Biochemist: This site on the streptococcal secreted antigen GbpB/SagA, the peptidoglycan hydrolase PcsB, mixes exposed hydrophobic side chains with acidic ones. How does an antibody Fv cover the greasy parts while satisfying the polar groups beside them?

The target sequence is: MLLNFKLFSQKDTPWAGDWWGDAASWGANAARDGFRTGTTPEVGAIISWNDGALGHVAYVTAVNEEGQIQVLEANYRGQQWVDNFRDWFNPMDTIGEITYIYNN

The starting heavy and light chains are: VH: QVQLVQSGAEVKKPGSSVKVSCKASGGTFNTAAIIWVRQAPGQGLEWMGRIYPIIDIANYAQKFQGRVTITADKSTTTAYMELSSLRSEDTAVYYCARGAFDRSSGALIDWGQGTLVTVSS VL: DIQMTQSPSTLSASVGDRVTITCRASQSISNYLAWYQQKPGKAPKLLIYKASNLQSGVPSRFSGSGSGTEFTLTISSLQPDDFATYYCQQGEDLPATFGQGTKLEIK

This is the structural model for those sequences.
């Protein structure tokens, strides 16, 4: 299930989450579409994991000095709603290649 | 210190709708969860739904699915709860609350003053 | 939905007593449990979050414990201001259900 974030649109239209395909591809597709991407966590960014399969995405809501983040996400362990399921976690301890998509 | 100020009491007829507002001040609205909880006279607390205004996504208790709509206006830092097809058993005080950002607590840190909605024929 | 059952439903106690209120979840909620105090005509007030963490501004006579399915709220020395109804709430799953409440009456 794709997580649709209106915050990708700077013109009040949701567009990124509806047609960027599998979560694993969001980083590359966002870069192609002119969004800034990178490896540094930032509040307001979308984190995308490329795990070699469908991948996963989440919205970053907090970053601390230890490099931990909090996120809002769906489909974490199968849950069908958006929540802050993980509290603080270190994204570098997770499986998959991480790309942050920054909100221009 | 976030403060939540709700709209005033309402008297409604069965079958109508009510829309209660919840204006937040003194904190960040964009990263808060806004939760709606109601309490019928002499009864306990009932979770209705939640919105994350930053991503504009709401979730509802199944009991209210199809009758409740929760929205947020980030420019005015105001959340709204609209309950339709009102029945007498919907008579309650409706609270908005700010959720702890930490999901693991689920805690409702700041509460509005409550809005009494009376549904009578 | 996760059902939250509080006991007792009503508790009578004297100023200075140690009181304990119990909350049981129908399935594990880890430590995602909050406690609230509510006085008549007022909104609830958060006391405890994550089962055992005291919310800022709450007197230290309040404490919480438990994990999994069983949780307790303890008031170590009851004060007149503690006369209220107390609710637990789980934060593990949606809807984030409340217990039915415990009315604490002062003798």
């Amino acid at each position: 299930m794709l997580l649709n974030f209106k915050l990708f649109s700077q013109k009040d239209t949701p567009w990124a989450g509806d047609w960027w395909g599998d979560a694993a591809s969001w980083g590359a597709n966002a870069a192609r579409d002119g969004f800034r991407t990178g490896t540094t966590p930032e509040v307001g960014a979308i984190i995308s994991w490329n795990d070699g399969a469908l991948g996963h995405v989440a919205y970053v809501t907090a970053v601390n000095e230890e490099g931990q983040i909090q996120v809002l996400e769906a489909n974490y362990r199968g849950q069908q709603w958006v929540d802050n399921f993980r509290d603080w976690f270190n994204p570098m301890d997770t499986i998959g290649e991480i790309t942050y998509i920054y909100n221009n | 210190q976030v403060q939540l100020v709700q709209s005033g009491a309402e008297v409604k007829k069965p079958g109508s709708s009510v829309k209660v507002s919840c204006k937040a001040s003194g904190g960040t609205f964009n990263t808060a969860a806004i939760i709606w909880v109601r309490q019928a006279p002499g009864q306990g607390l009932e979770w209705m739904g939640r919105i994350y205004p930053i991503i504009d996504i709401a979730n509802y208790a199944q009991k209210f699915q199809g009758r409740v709509t929760i929205t947020a206006d980030k420019s005015t830092t105001t959340a709204y709860m609209e309950l339709s097809s009102l029945r007498s058993e919907d008579t309650a005080v409706y609270y908005c609350a700010r959720g702890a950002f930490d999901r693991s607590s689920g805690a409702l840190i700041d509460w509005g003053q409550g809005t009494l909605v009376t549904v009578s024929s | 939905d996760i059902q939250m059952t509080q006991s007792p439903s009503t508790l009578s106690a004297s100023v200075g007593d140690r009181v304990t209120i119990t909350c049981r979840a129908s399935q594990s909620i880890s430590n995602y449990l909050a406690w609230y105090q509510q006085k008549p005509g007022k909104a609830p007030k958060l006391l405890i979050y994550k089962a055992s963490n005291l919310q800022s501004g709450v007197p230290s006579r309040f404490s919480g414990s438990g994990s999994g399915t069983e949780f307790t709220l303890t008031i170590s020395s009851l004060q007149p201001d503690d006369f209220a109804t107390y609710y637990c709430q789980q934060g593990e799953d949606l809807p984030a259900t409340f217990g039915q409440g415990t009315k604490l009456e002062i003798k």

Structural biologist: All the structures and binding effects here are computed, and only experiments could confirm them. Numbering is sequential along each chain.

At the start, heavy CDR-H2 covers target Y59, L72 and V82, and heavy R50 forms a salt bridge with target D83. Heavy CDR-H3 reaches target T61, N84 and F85. Light CDR-L3 rests against target W81, and light K50 pairs with target D87.

Biochemist: The starting design is our running best. What does heavy Y52S+F101L+S104K do in the first trial?

Structural biologist: Predicted binding is much weaker. Heavy Y52 had covered target L72 and hydrogen-bonded to target D83, heavy F101 lay against target T61, and heavy S104 had no steady partner. The variant has no reliable pose, so the loss of two aromatic rings is only a plausible cause.

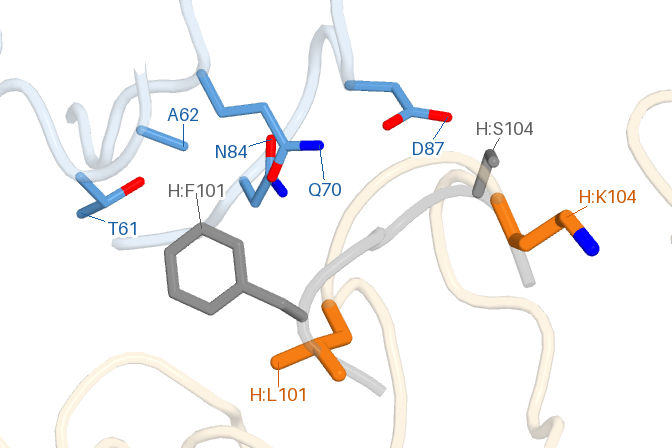
Heavy F101L+S104K near target T61, N84 and D87, with old side chains gray, new ones orange and target residues blue. In every panel, a dashed line is a polar contact in that particular model; the discussion ignores those that don't recur across predictions.

Biochemist: And heavy Y52R+I54V+F101Y?

Structural biologist: The modelled interface deteriorates sharply, and the binder's placement becomes uncertain. The swaps put a charge where a ring covered target L72, shorten the side chain meeting target Y59, and add a hydroxyl near target T61. Any of these could disturb the packing.

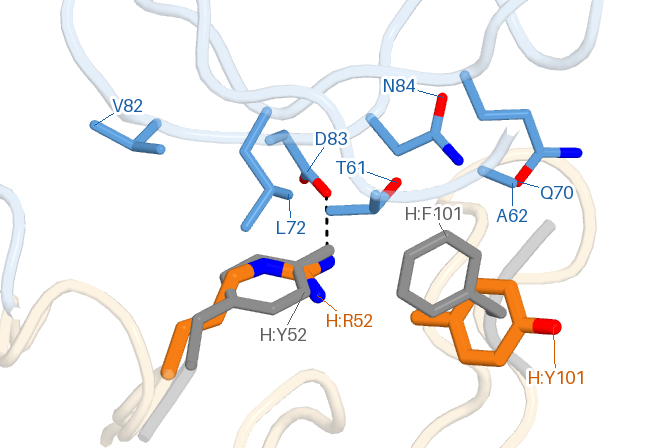
Heavy Y52R+F101Y beside target T61, L72 and D83.

Biochemist: What about heavy D56E+R103I + light L94V?

Structural biologist: The predicted effect is strongly negative. Originally, heavy D56 grazed target K6, heavy R103 lay against target F85, and light L94 met target W81. Valine may reach that tryptophan less well, but no dependable pose emerges to show it.

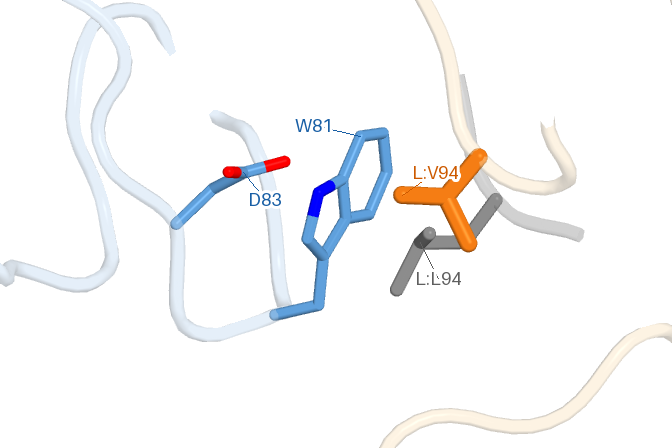
Light L94V with target W81 and D83.

Biochemist: How does heavy F101T fare alone?

Structural biologist: Predicted binding is essentially unchanged, and the swap is not kept. Threonine preserves the backbone hydrogen bond to target N84 but loses the packing on target T61, which heavy T31 picks up. This CDR-H3 position apparently does not require an aromatic ring.

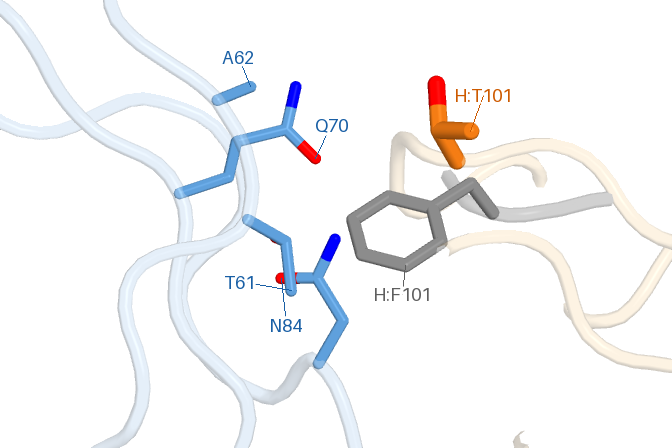
Heavy F101T near target T61 and N84.

Biochemist: Next is heavy Y52V+R103A + light D93R.

Structural biologist: Predicted binding is greatly reduced. The heavy swaps trim side chains that met target L72, D83 and F85, while the light swap reverses a charge beside target W81. The new contacts cannot be modelled with confidence.

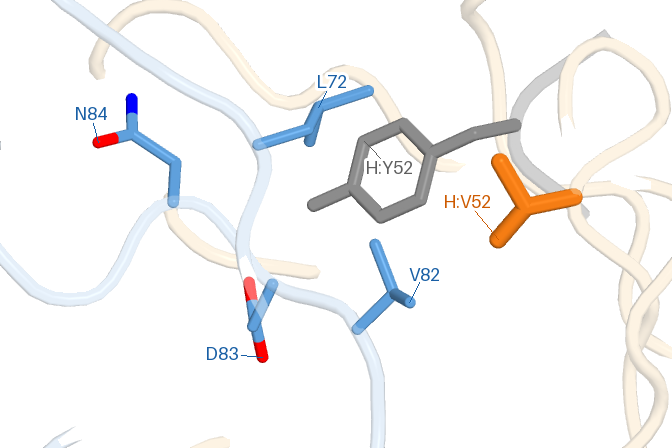
Heavy Y52V beside target L72, V82 and D83.

Biochemist: What happens with heavy R50H+F101S+R103E?

Structural biologist: It is predicted to be very harmful, leaving no trustworthy pose. Heavy R50 had engaged both target D83 and the backbone of target V82, which a shorter, mostly neutral histidine would struggle to do. Serine also offers little to target T61, and glutamate may be unwelcome near the target's acidic loop.

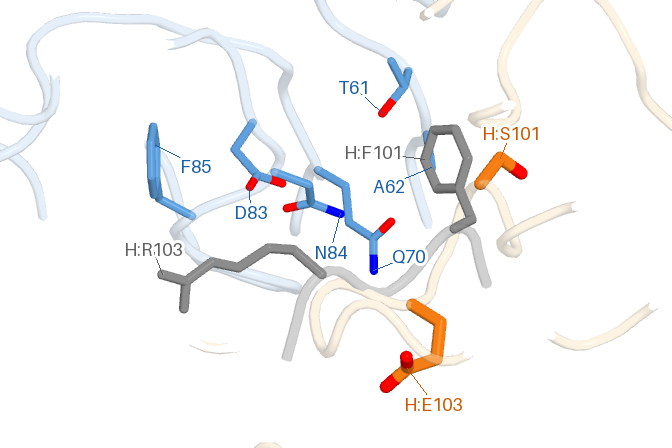
Heavy F101S+R103E laid onto the earlier design's pose, near target T61, D83 and F85.

Biochemist: And heavy N59S, in CDR-H2?

Structural biologist: Predicted binding is stronger, making this the running best. Asparagine and serine both only brush target W81 and V82, so the contacts at this position do not explain the gain.

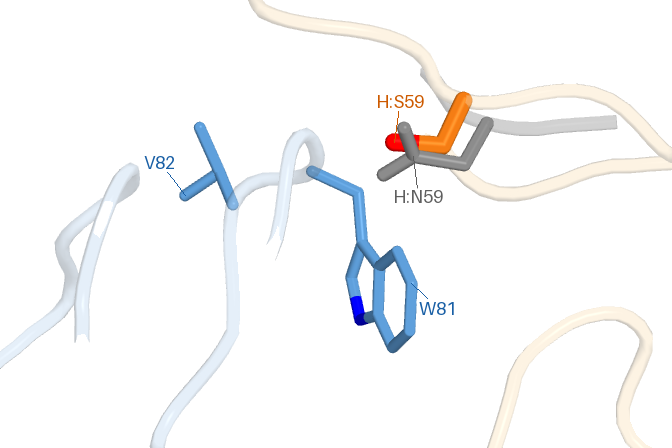
Heavy N59S beside target W81 and V82.

Biochemist: From there, what does heavy I57Q+S59L + light D93I do?

Structural biologist: The modelled interface deteriorates badly, with no clear binding arrangement. Heavy I57 had packed against target L7 and V82, greasy partners that probably suit glutamine less well. The other swaps put hydrophobic side chains near target W81, and their share of the loss is unknown.

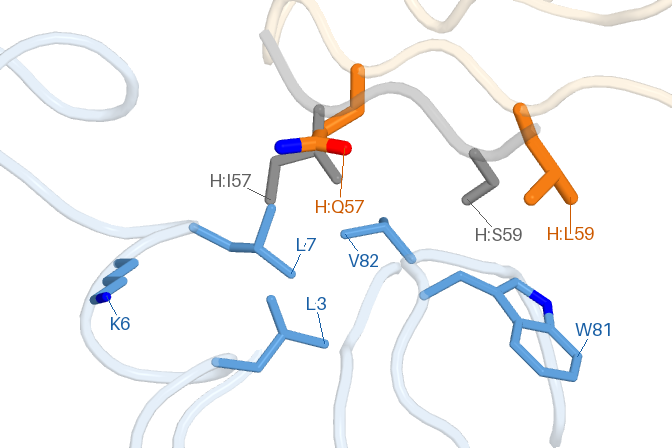
Heavy I57Q+S59L near target L7, W81 and V82.

Biochemist: What about heavy G106R, in CDR-H3?

Structural biologist: The predicted effect is roughly neutral, so glycine stays. Arginine adds a salt bridge to target D83 where glycine had no stable contact, but light D93 stops packing against target W81. Gain and loss may cancel.

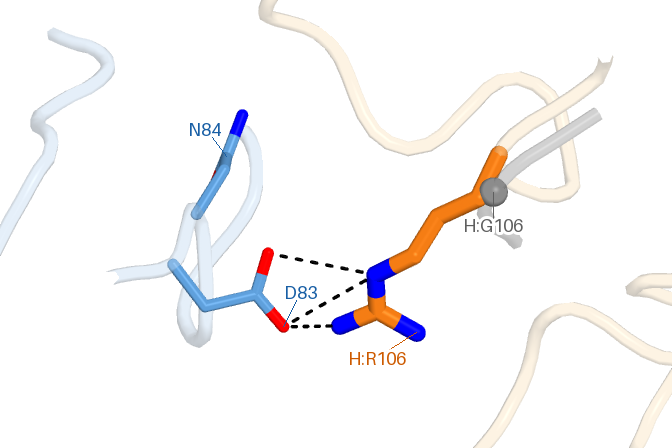
Heavy G106R with target D83 and N84.

Biochemist: How does heavy Y52L+D102E + light D93H compare?

Structural biologist: Predicted binding is weaker. Heavy L52 still covers target L72 and V82, and light H93 still meets target W81. Heavy E102 now grazes target D87, while heavy R103 loses its packing there. Bringing two acids together may contribute, though this trial does not isolate that.

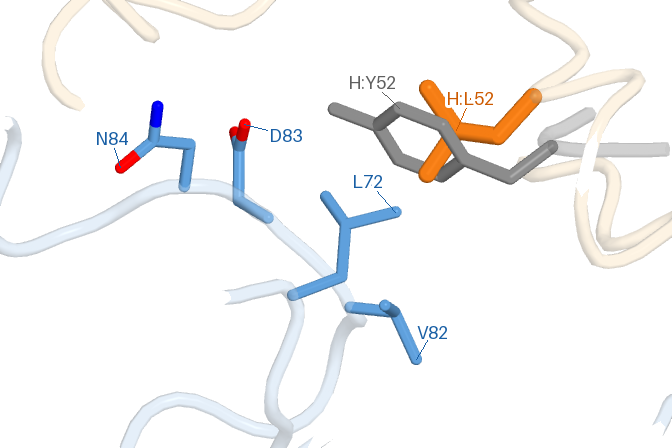
Heavy Y52L beside target L72 and V82.

Biochemist: And heavy Y52F+F101I + light L94M?

Structural biologist: The modelled interface improves, and all three swaps join the running best. Heavy F52 keeps the ring against target L72 and V82 and also packs against target D83. Heavy I101 retains target T61 and the backbone hydrogen bond to target N84, while light M94 takes leucine's place on target W81.

Some packing disappears, including heavy I57 on target L7 and light D93 on target W81. The new hydrophobic shapes may fit better, but no single swap can take the credit.

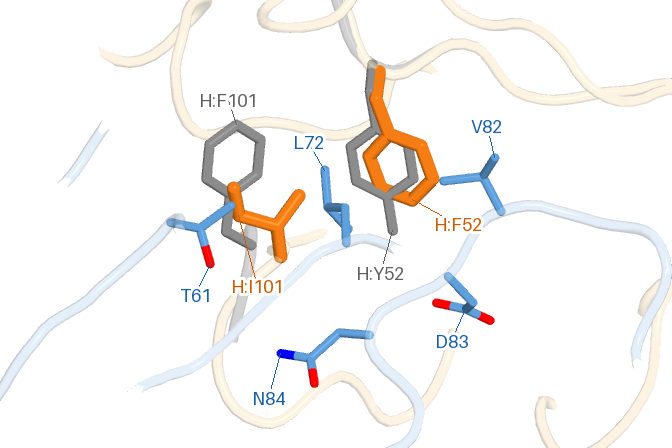
Heavy Y52F+F101I near target T61, L72, V82 and D83.

Biochemist: What does heavy S104N do?

Structural biologist: It is predicted to be harmless, but is not carried forward. Neither side chain at this CDR-H3 position steadily touches the target, which probably explains the indifference.

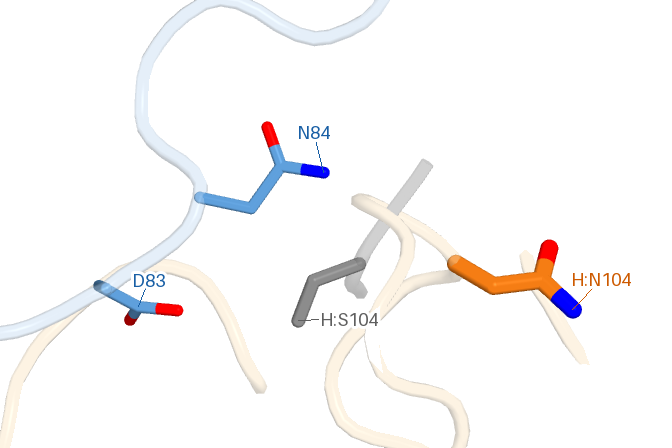
Heavy S104N with target D83 and N84.

Biochemist: Next is heavy F52Y+D56G+S59Y.

Structural biologist: Predicted binding is reduced. Heavy Y52 gains a hydrogen bond to target D83, and heavy Y59 packs against target W81, but glycine removes the salt bridge that heavy D56 makes with target K6 in the running best. That loss, or a floppier CDR-H2, may outweigh the additions.

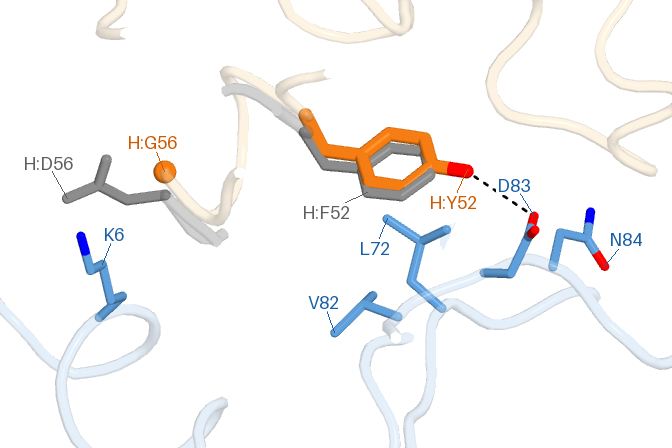
Heavy F52Y+D56G near target K6, L72 and D83.

Biochemist: How does heavy G106R fare on the current running best?

Structural biologist: Predicted binding is improved, and the swap is kept. Arginine again turns a position without a steady contact into a salt bridge with target D83, though heavy I101 loses its backbone hydrogen bond to target N84.

The same swap was neutral earlier, so its value seems to depend on its surroundings. Perhaps it helps that the light D93 contact it previously cost is already gone.

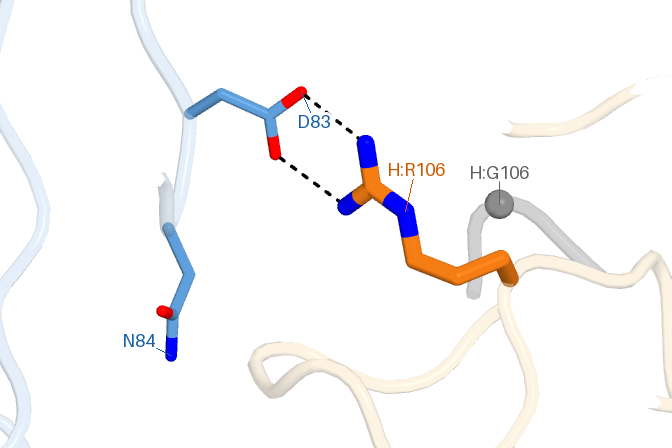
Heavy G106R beside target D83 and N84.

Biochemist: What about heavy R50H+I57L+R103S?

Structural biologist: The predicted effect is negative. Heavy H50 only skims the surface, giving up the salt bridge to target D83 and the hydrogen bond to the backbone of target V82. Heavy L57 still packs against that valine. Heavy S103 trades arginine's contacts with target N84 and D87 for a backbone hydrogen bond to target Q70. Further hydrogen bonds appear along CDR-H3, but apparently do not make up for the two arginines.

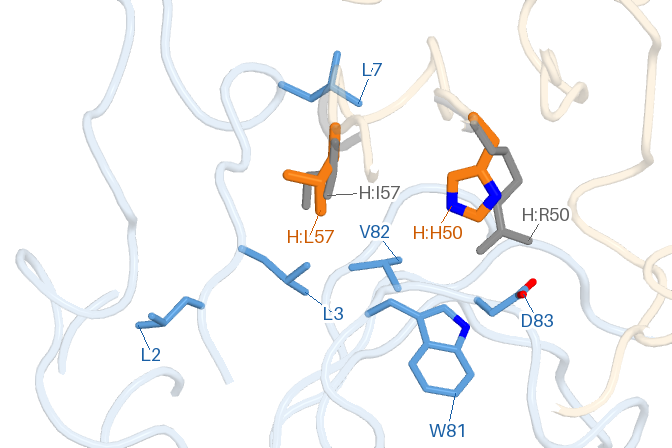
Heavy R50H+I57L near target L7, V82 and D83.

Biochemist: And heavy D102Q alone?

Structural biologist: Predicted binding is weaker. Aspartate only grazed target Q70 and N84, and glutamine adds faint contacts with target T61 and A62. Heavy I101 and R106 gain hydrogen bonds to target N84, while heavy R103 loses its packing there. The aspartate may matter indirectly, by organizing CDR-H3.

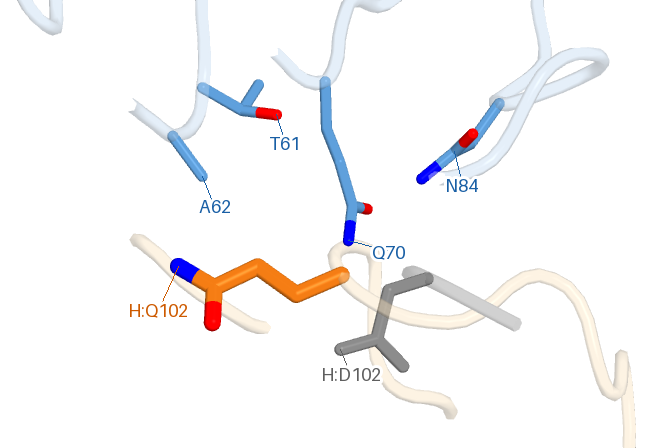
Heavy D102Q with target T61, A62, Q70 and N84.

Biochemist: What does heavy D102G do?

Structural biologist: Predicted binding is far weaker. Glycine keeps the same faint contacts, but heavy R103 moves its hydrogen bond from the backbone of target N84 to that of target F85 and packs there, while heavy I57 regains target L7. The shift again suggests a loop-shaping role for aspartate, though the contacts alone do not explain so large a loss.

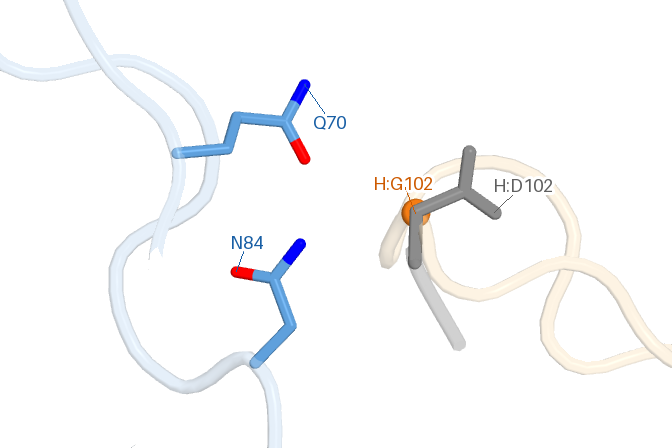
Heavy D102G beside target Q70 and N84.

Biochemist: Which design is best overall?

Structural biologist: The one carrying heavy Y52F+N59S+F101I+G106R + light L94M. Its predicted binding is much stronger than the starting design's, and its interface is modelled with confidence.

Its sequence is: VH: QVQLVQSGAEVKKPGSSVKVSCKASGGTFNTAAIIWVRQAPGQGLEWMGRIFPIIDIASYAQKFQGRVTITADKSTTTAYMELSSLRSEDTAVYYCARGAIDRSSRALIDWGQGTLVTVSS VL: DIQMTQSPSTLSASVGDRVTITCRASQSISNYLAWYQQKPGKAPKLLIYKASNLQSGVPSRFSGSGSGTEFTLTISSLQPDDFATYYCQQGEDMPATFGQGTKLEIK

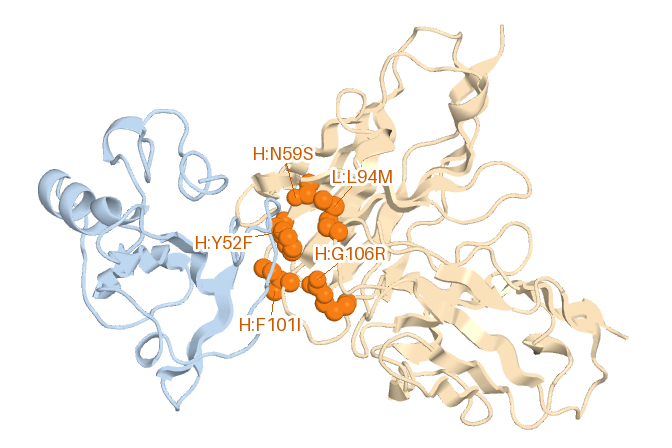
The whole final complex, with the target pale blue, the binder pale orange and side chains that differ from the start as orange spheres.

Biochemist: So what does this target want from a binder?

Structural biologist: The predictions favor hydrophobic cover with positive charge alongside. Heavy F52, I54, I55 and I57 cover target Y59, L72 and V82, heavy I101 meets target T61 and L72, and light M94 rests on target W81. Arginines suit the acidic loop: heavy R50 and R106 both pair with target D83, while heavy R103 engages target N84 and D87.

They also favor a small serine at heavy 59 and aspartate at heavy 102, despite their slight contacts. They argue against glutamine and especially glycine at heavy 102. Less certainly, because these swaps came in combinations, they discourage replacing heavy R50 or R103, removing the ring at heavy 52, or giving up heavy D56.